Scientist: The target is a bacterial VWA domain-containing protein: MGENLEKKSRILVILSDGWEKGDVEMLKKQMIIFKKGFKKIIWLNPNLKYDNYEPLCMGMAAAMPYIDYFLPCHNLKNLEAFIEIIKKI

The starting antibody Fv, numbered sequentially along its heavy (H:) and light (L:) chains: VH: QVQLVQSGSEVKKPGASVKVSCKASGYIFELSPVSWVRQAPGQGLEWMGWILPATGETKYGNNLQGRVTVTTDTSTATAYMEVRSLTSDDTAVYYCARGVNSPGYNYFDVWGQGTLVTVSS VL: DVVMTQSPLSLPVTLGQPASISCRSSQSLLFSGVFNPLNWFQQRPGQSPRRLIYKASNRASGVPDRFSGSGSGTTFTLKISRVEAEDVGIYYCMQNLRNPYTFGQGTKVEIK

Predicted structure:
């Protein structure tokens, strides 16, 4: 009972530019587990533009359906502002 | 509940500018892009551009590039769209719409009520 | 630009009968072999557009199950299994894969 309530309150933040040569099925499996355990999943991609994103590999495309917020992250000074934003979640 | 509420209708002369506001509520404004779409009378929909409030990143459609500026004020959760050097071809209803932060996911899931901009001499 | 072409542009329908709208894109919309960023919107007279379908086949929350989407790549279809009077309006497909995002010309659905 209490364990489930704590799972619903946590937010997962992934900082990555992709899953280039990893096991696609393992990534998909892990994303399914993450989706069950976290309230929201946020993916920060430091190298790609938001609206022109085309994953270079099948792994990234397989993960995208499980991501709640996919954000470009262009520099470190935005991270402090981003932390304040995610506190609102 | 998620809402986008736009400023009222406007009448402008050719050569003027117009700035339409879009006030967001019921969600975390910074985390979802805001798009602008226009519809000339009796015509279809034309995407104008978007802004992601968290980063200030923008993209614009091809037909209005250079005359359109989109901005946000995160302290008031308000998006703005400005069209400069208006002509009669810019007469349209202008909509704001919330995008989601994933490609192909629930894009334009909430729309503002629209703002009629009439450009006449 | 990705050109979205709808057919038909005008669709008179009979209440209670099925209706079908086609949308064709000038480029494949299949994103990395996984999904198609293709959306369907309904605009009732005098109203803002309303989202019906996203990712080609996913029904948006609150949309009746008589609406369904299908297709992949360059060819997509919106179906209404049993048309009701409230379904009158203009229907648009839209791609959100490539900048600029583009809409079809619209299909006006009306009761005959």
């Amino acid at each position: 009972m209490g364990e489930n309530l704590e799972k619903k309150s946590r937010i997962l933040v992934i900082l990555s530019d992709g899953w280039e040569k990893g096991d696609v099925e393992m990534l998909k499996k892990q994303m399914i587990i993450f989706k069950k355990g976290f309230k929201k999943i946020i993916w920060l991609n430091p190298n790609l533009k938001y609206d022109n994103y085309e994953p270079l590999c099948m792994g990234m495309a397989a993960a995208m359906p499980y991501i709640d917020y996919f954000l470009p992250c262009h520099n470190l000074k935005n991270l402090e502002a981003f932390i304040e934003i995610i506190k609102k979640i | 509940q998620v809402q986008l509420v736009q400023s009222g209708s406007e009448v402008k002369k050719p050569g003027a500018s117009v700035k339409v506001s879009c006030k967001a509520s019921g969600y975390i404004f910074e985390l979802s892009p805001v798009s602008w779409v226009r519809q000339a009378p009796g015509q279809g929909l034309e995407w104008m551009g978007w802004i992601l409030p968290a980063t200030g990143e923008t993209k614009y459609g091809n037909n209005l590039q250079g005359r359109v500026t989109v901005t946000t004020d995160t302290s008031t959760a308000t998006a703005y769209m400005e069209v400069r050097s208006l002509t009669s071809d810019d007469t349209a209803v202008y909509y704001c719409a919330r995008g989601v932060n994933s490609p192909g996911y629930n894009y334009f899931d909430v729309w503002g009520q629209g703002t009629l901009v009439t450009v006449s001499s | 630009d990705v050109v979205m072409t709808q057919s038909p542009l005008s669709l008179p329908v009979t209440l209670g009968q099925p209706a079908s709208i086609s949308c064709r894109s000038s480029q494949s919309l299949l994103f990395s072999g996984v999904f198609n960023p293709l959306n369907w919107f309904q605009q009732r007279p005098g109203q803002s557009p309303r989202r019906l379908i996203y990712k080609a086949s996913n029904r948006a929350s609150g949309v009746p199950d008589r609406f369904s989407g299908s297709g992949s790549g360059t060819t997509f279809t919106l179906k209404i299994s049993r048309v009701e009077a409230e379904d009158v309006g203009i229907y648009y497909c839209m791609q959100n894969l490539r900048n600029p995002y583009t809409f079809g010309q619209g299909t006006k659905v009306e009761i005959k």

Colleague: However plausible they seem, all the structures and binding effects here are computed, not measured.

Scientist: What is the verdict on H:S32M/H:Y105D: tighter, looser or the same binding?

Colleague: The same, by prediction. Serine or methionine at H:32 only grazes the target's Tyr69. In CDR-H3, H:Tyr105 brushes Pro65, Tyr66 and Ile67, while aspartate finds no lasting partner. Neither position seems to carry much load, and the starting design stays.

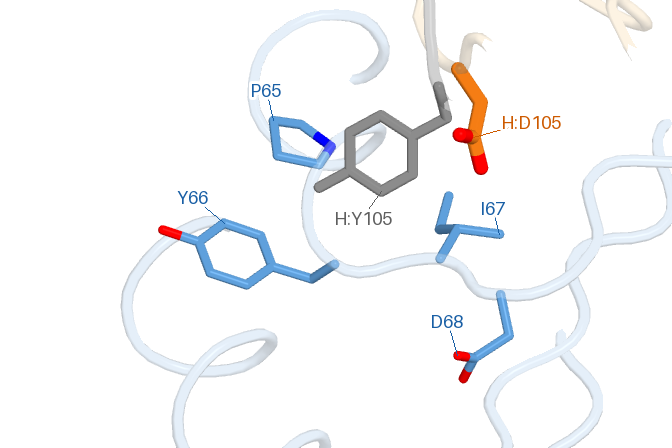
H:Y105D near target Pro65 to Asp68, with the old side chain gray, the new one orange and target residues blue. Only one of the repeated predictions is pictured each time, with dashes for its possible hydrogen bonds; the discussion ignores those that don't recur across predictions.

Scientist: What happens to affinity when H:P103K is introduced?

Colleague: Predicted affinity holds steady. The CDR-H3 proline rests against Met64, whereas lysine only skims Met64 and Asp68, forming no salt bridge. H:Ser102 gains a hydrogen bond to Asp68's backbone, perhaps offsetting the lost packing. The mutation is not kept.

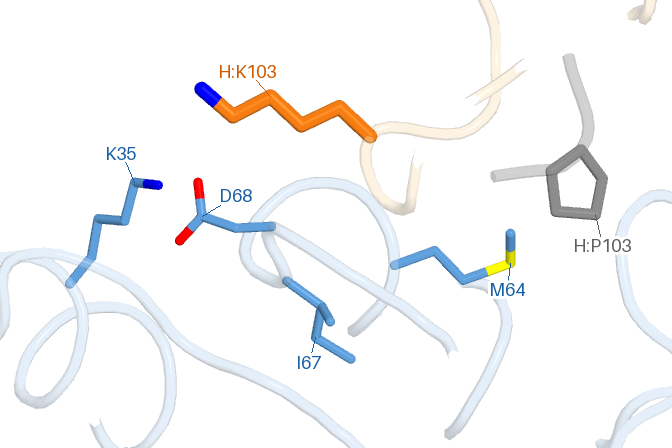
H:P103K with target Met64, Ile67 and Asp68, the old binder overlaid on the new pose.

Scientist: In which direction does H:L31Y/L:S32A/L:F35Y push binding?

Colleague: Downward, in the model, with no reliable pose. H:Leu31 in CDR-H1 had nestled against Tyr69, Ile85 and Ile89, while the light-chain residues made only glancing contacts. Tyrosine may be too bulky for that hydrophobic patch, though its effect is not isolated.

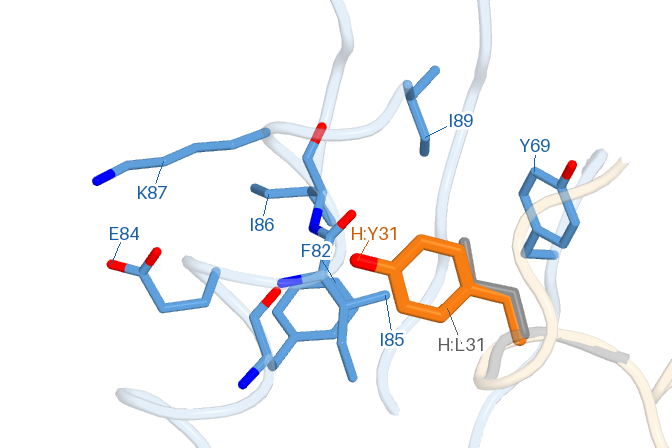
H:L31Y overlaid on the earlier pose, near target Tyr69, Ile85 and Ile89.

Scientist: Which binds more tightly, H:L31V/H:Y107I/L:K55Y or the best design so far?

Colleague: The best design so far, still the starting one, is predicted to. The mutant cannot be placed with confidence. H:Tyr107 had no stable contact and L:Lys55 merely brushed Pro65, so suspicion falls on H:31, where the shorter valine may not reach leucine's partners.

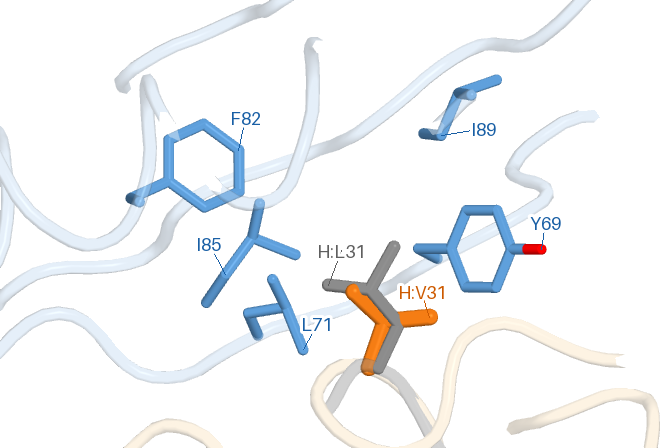
H:L31V overlaid on the earlier pose, near target Tyr69, Leu71 and Ile85.

Scientist: Consider H:I28A/H:L31N/L:Y101I. Does it raise, lower or preserve binding?

Colleague: It lowers predicted binding and leaves the pose uncertain. H:Ile28 had leaned on Lys88 and Ile89, and L:Tyr101 lightly touched Asp51. Shrinking H:28 while making H:31 polar plausibly strips away CDR-H1's hydrophobic grip.

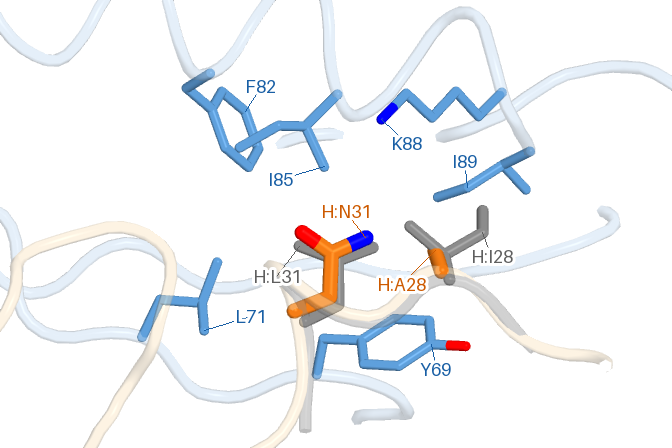
H:I28A/H:L31N overlaid on the earlier pose, near target Ile85, Lys88 and Ile89.

Scientist: Is H:P33Y/H:N101M expected to keep, gain or lose binding?

Colleague: It is likely to gain, and becomes the best design so far. H:Tyr33 in CDR-H1 keeps proline's contact with Tyr50 and adds Leu71. In CDR-H3, methionine trades asparagine's partners, Tyr50 and Tyr69, for Ile67, Asp68 and Phe70. The pose shifts, bringing CDR-H2 onto Asn78 and Phe82 and breaking H:Glu30's salt bridge with Lys88. Larger side chains probably cover this mostly nonpolar surface better, but neither mutation can take sole credit.

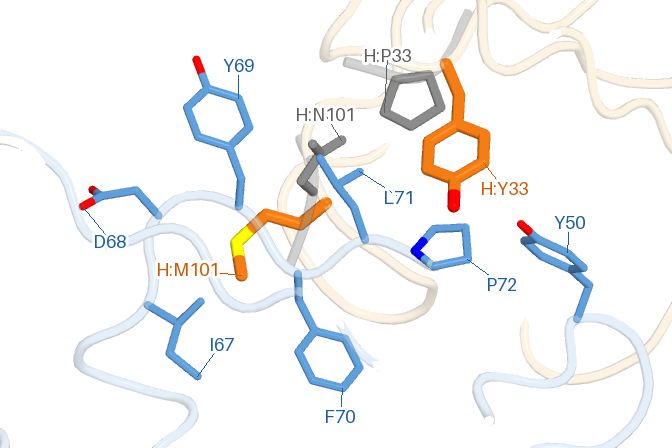
H:P33Y/H:N101M with target Tyr50 and Ile67 to Pro72.

Scientist: Your verdict on H:S102G: tighter, looser or the same?

Colleague: The same, as computed, so it is not adopted. Serine hardly meets Met64 and Phe70, and glycine instead hydrogen-bonds to Tyr53 through its backbone. Elsewhere, H:Glu57 loses its hydrogen bond to His74. The serine side chain looks dispensable.

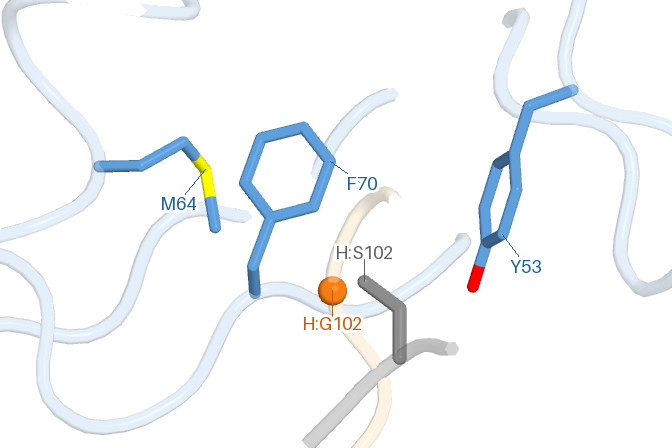
H:S102G with target Tyr53, Met64 and Phe70.

Scientist: What happens to affinity with L:S32D?

Colleague: Modelled affinity is unchanged, and serine stays. This CDR-L1 position moves from Pro55 to Cys57, Met58 and Ala61, with aspartate hydrogen-bonding to Met58's backbone. Shedding water from a charged group may cost what those contacts earn.

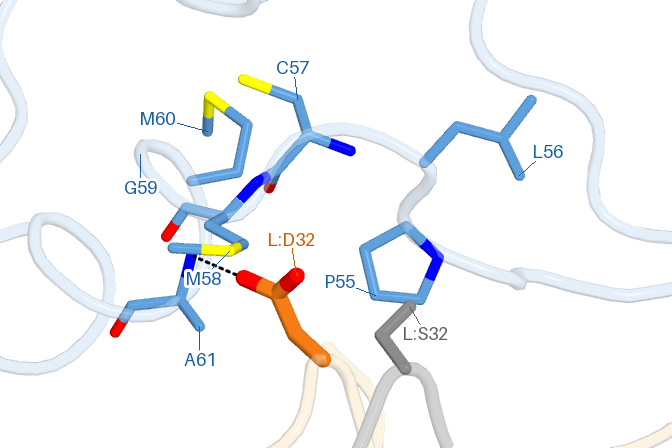
L:S32D with target Pro55, Cys57, Met58 and Ala61.

Scientist: Which way does L:V34W push binding?

Colleague: Nowhere, according to the prediction, so valine stays. In CDR-L1 it sits against Ala61, while tryptophan lies on Met58, and H:Met101 loses touch with Ile67. The extra bulk seems only to exchange one contact for another.

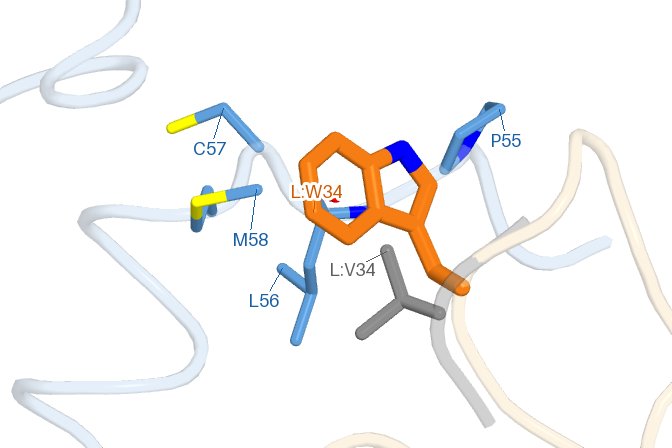
L:V34W with target Pro55 to Met58, the old binder overlaid on the new pose.

Scientist: Compare H:S32L/H:E57Y/L:F31V with the best design so far. Which binds more tightly?

Colleague: Neither; they look equivalent in the model, and nothing is carried forward. H:Leu32 presses on Tyr69, which serine only grazed. In CDR-H2, H:Tyr57 gives up glutamate's hydrogen bond to Tyr50 but still lies against it, keeps the bond to His74, and adds Pro72 and Asn78. However, L:Val31 loses phenylalanine's hold on Tyr53 and Glu54. Gains and losses may cancel.

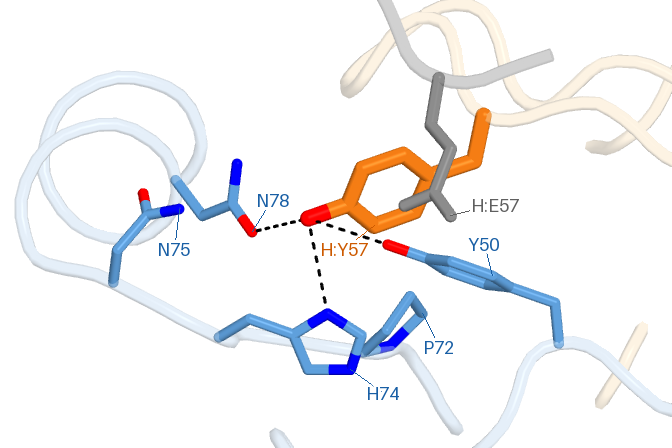
H:E57Y with target Tyr50, Pro72, His74 and Asn78.

Scientist: Does H:V100L/H:Y105F raise, lower or preserve binding?

Colleague: It preserves predicted binding and is set aside. H:Val100 is only just in reach of Asp68 and Tyr69, and leucine makes no persistent contact. Either ring at H:105 rests on Met64, suggesting the hydroxyl matters little.

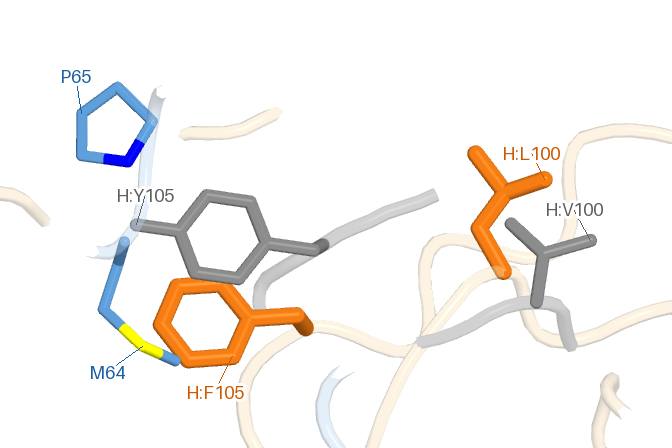
H:V100L/H:Y105F with target Met64 and Pro65.

Scientist: Should H:L52E/H:S102N/L:S32R keep, gain or lose binding?

Colleague: It is expected to lose a great deal, and no trustworthy pose emerges. H:Leu52 in CDR-H2 had covered Leu71 and Pro72, a poor place for a charge. Larger residues might also crowd H:102 near Met64 and Phe70, or L:32 beside Pro55, so the blame cannot be assigned.

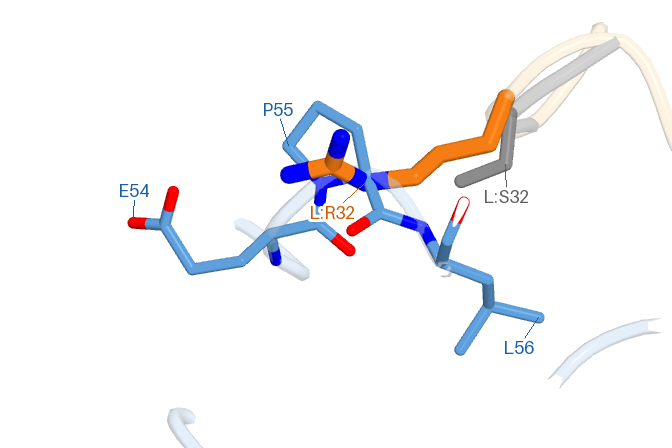
L:S32R overlaid on the earlier pose, near target Glu54, Pro55 and Leu56.

Scientist: And the verdict on H:Y33D: tighter, looser or the same?

Colleague: Far looser, by prediction, with no dependable pose. The tyrosine had spanned Tyr50 and Leu71. Since the starting design accommodates proline here, the trouble is probably a charge against nonpolar surface as well as the missing ring.

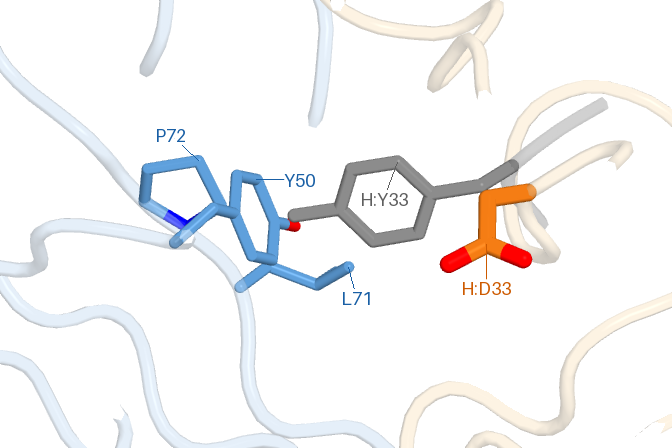
H:Y33D with target Tyr50, Leu71 and Pro72.

Scientist: What does H:E30G do to affinity?

Colleague: Computed affinity rises, making this the best design so far. The CDR-H1 glutamate, already parted from Lys88, lay against Ile85, which glycine scarcely touches. Contacts alone do not explain the gain. Removing an unpaired charge beside a hydrophobic helix residue may help, as may a more flexible loop.

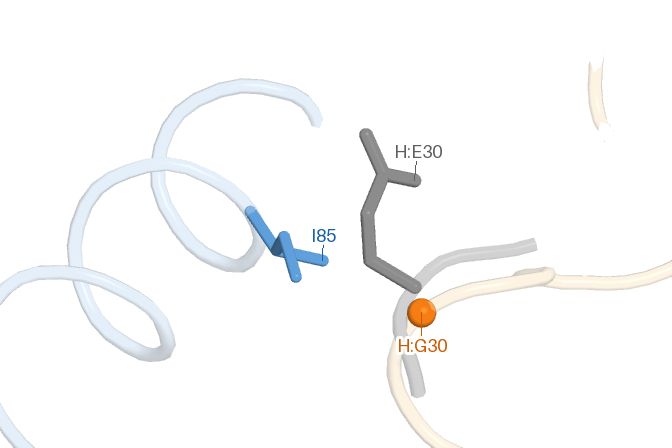
H:E30G with target Ile85.

Scientist: In which direction does H:G30L/H:E57H move binding?

Colleague: Steeply downward in the prediction, leaving the pose unresolved. Leucine restores bulk beside Ile85, and histidine replaces a glutamate that lay against Tyr50 and hydrogen-bonded to it. Tyrosine was tolerated at H:57 in an earlier combination, so H:30 may need to stay small, but either mutation could be responsible.

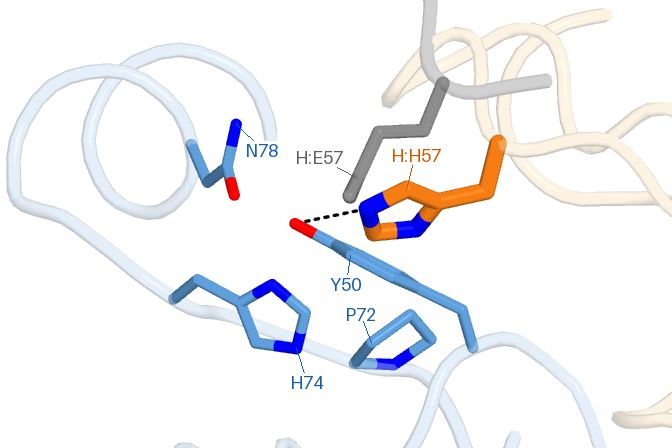
H:E57H with target Tyr50, Pro72, His74 and Asn78.

Scientist: Which is the tighter binder, H:S102G/H:P103K or the best design so far?

Colleague: The mutant is predicted to be, and it takes over. Proline had rested on Tyr53. H:Lys103 instead runs along Pro65 to Asp68, forming a backbone-to-backbone hydrogen bond with Ile67 and a salt bridge with Asp68. Glycine, like serine, makes only faint contact, and H:Tyr33 and H:Glu57 slip off Tyr50. Each mutation was neutral alone in earlier designs, so glycine may let the loop turn and position the lysine, though intervening mutations could also matter.

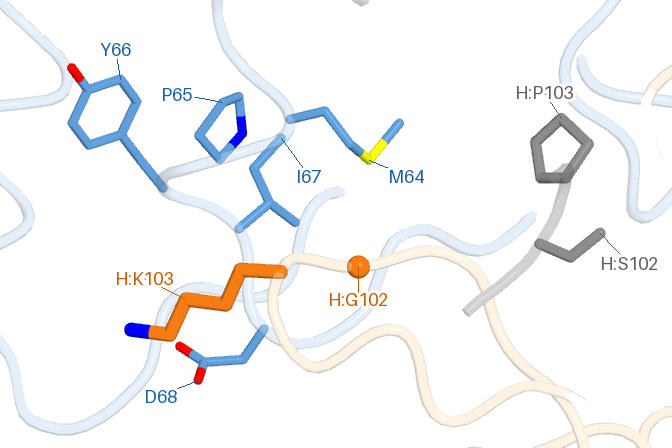
H:S102G/H:P103K with target Met64 to Asp68, the old binder overlaid on the new pose.

Scientist: Consider H:Y105F/L:S32G/L:N99L. Is binding raised, lowered or preserved?

Colleague: Raised, in the model, and all three are kept. H:105 leaves Tyr53 and just skims Met64. L:Gly32 replaces serine's faint contacts with a backbone hydrogen bond to Glu54. In CDR-L3, leucine meets Tyr50 as asparagine did, but offers the ring a greasier partner. H:Lys103 also gains a backbone bond to Met64. H:Y105F gave no gain in an earlier pairing, which hints at the light chain without proving it.

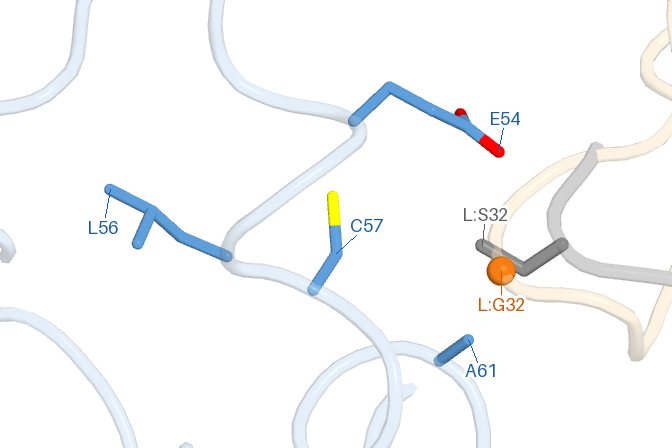
L:S32G with target Glu54, Leu56, Cys57 and Ala61.

Scientist: Is H:L31I/H:G102N/L:V34L expected to keep, gain or lose binding?

Colleague: It is likely to lose heavily, with no convincing pose. H:Leu31 had fitted among Tyr69, Leu71, Phe82 and Ile85, where isoleucine's different branching may sit badly. Asparagine could restrict the turn at H:102, beside Ile67 and Asp68. L:34, on Ala61, accepted tryptophan earlier and seems a less likely culprit.

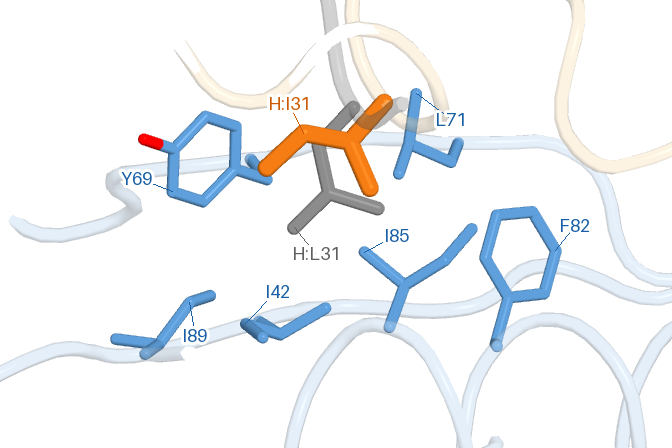
H:L31I with target Tyr69, Leu71, Phe82 and Ile85.

Scientist: Which design is best overall?

Colleague: The one carrying H:E30G/H:P33Y/H:N101M/H:S102G/H:P103K/H:Y105F/L:S32G/L:N99L. It is predicted to bind far better than the start, with a confidently modelled interface: VH: QVQLVQSGSEVKKPGASVKVSCKASGYIFGLSYVSWVRQAPGQGLEWMGWILPATGETKYGNNLQGRVTVTTDTSTATAYMEVRSLTSDDTAVYYCARGVMGKGFNYFDVWGQGTLVTVSS VL: DVVMTQSPLSLPVTLGQPASISCRSSQSLLFGGVFNPLNWFQQRPGQSPRRLIYKASNRASGVPDRFSGSGSGTTFTLKISRVEAEDVGIYYCMQNLRLPYTFGQGTKVEIK

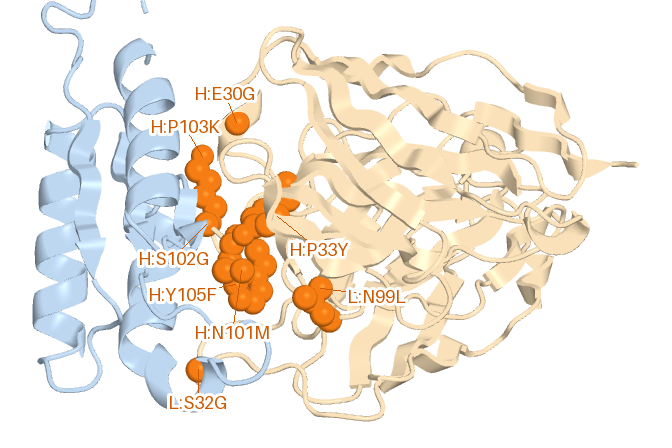
The final complex, target pale blue and binder pale orange, with side chains that differ from the start as orange spheres.

Scientist: So what does this target want from a binder?

Colleague: The predictions favor hydrophobic coverage of the strand bearing Tyr69 and Leu71 and the helix bearing Phe82 and Ile85, supplied by H:Leu31 and H:Leu52, with H:Ile28 reaching Ile89. The target's Tyr50 is a second hub, hydrogen-bonded by H:Tyr33 and surrounded by the aromatic or nonpolar H:Trp50, H:Met101 and L:Leu99. At Asp68 they favor a positive partner, H:Lys103, whose backbone also pairs with Met64 and Ile67. Glycine suits H:30, H:102 and L:32, while L:Phe31, L:Val34 and L:Phe35 give nonpolar cover around Ala61.

They argue most directly against aspartate at H:33. Every mutant that replaces H:Leu31, or puts glutamate at H:52, leucine at H:30 or asparagine at H:102, also fares worse, though always alongside other mutations. Simply adding bulk or charge at the CDR-L1 edge brings no predicted gain.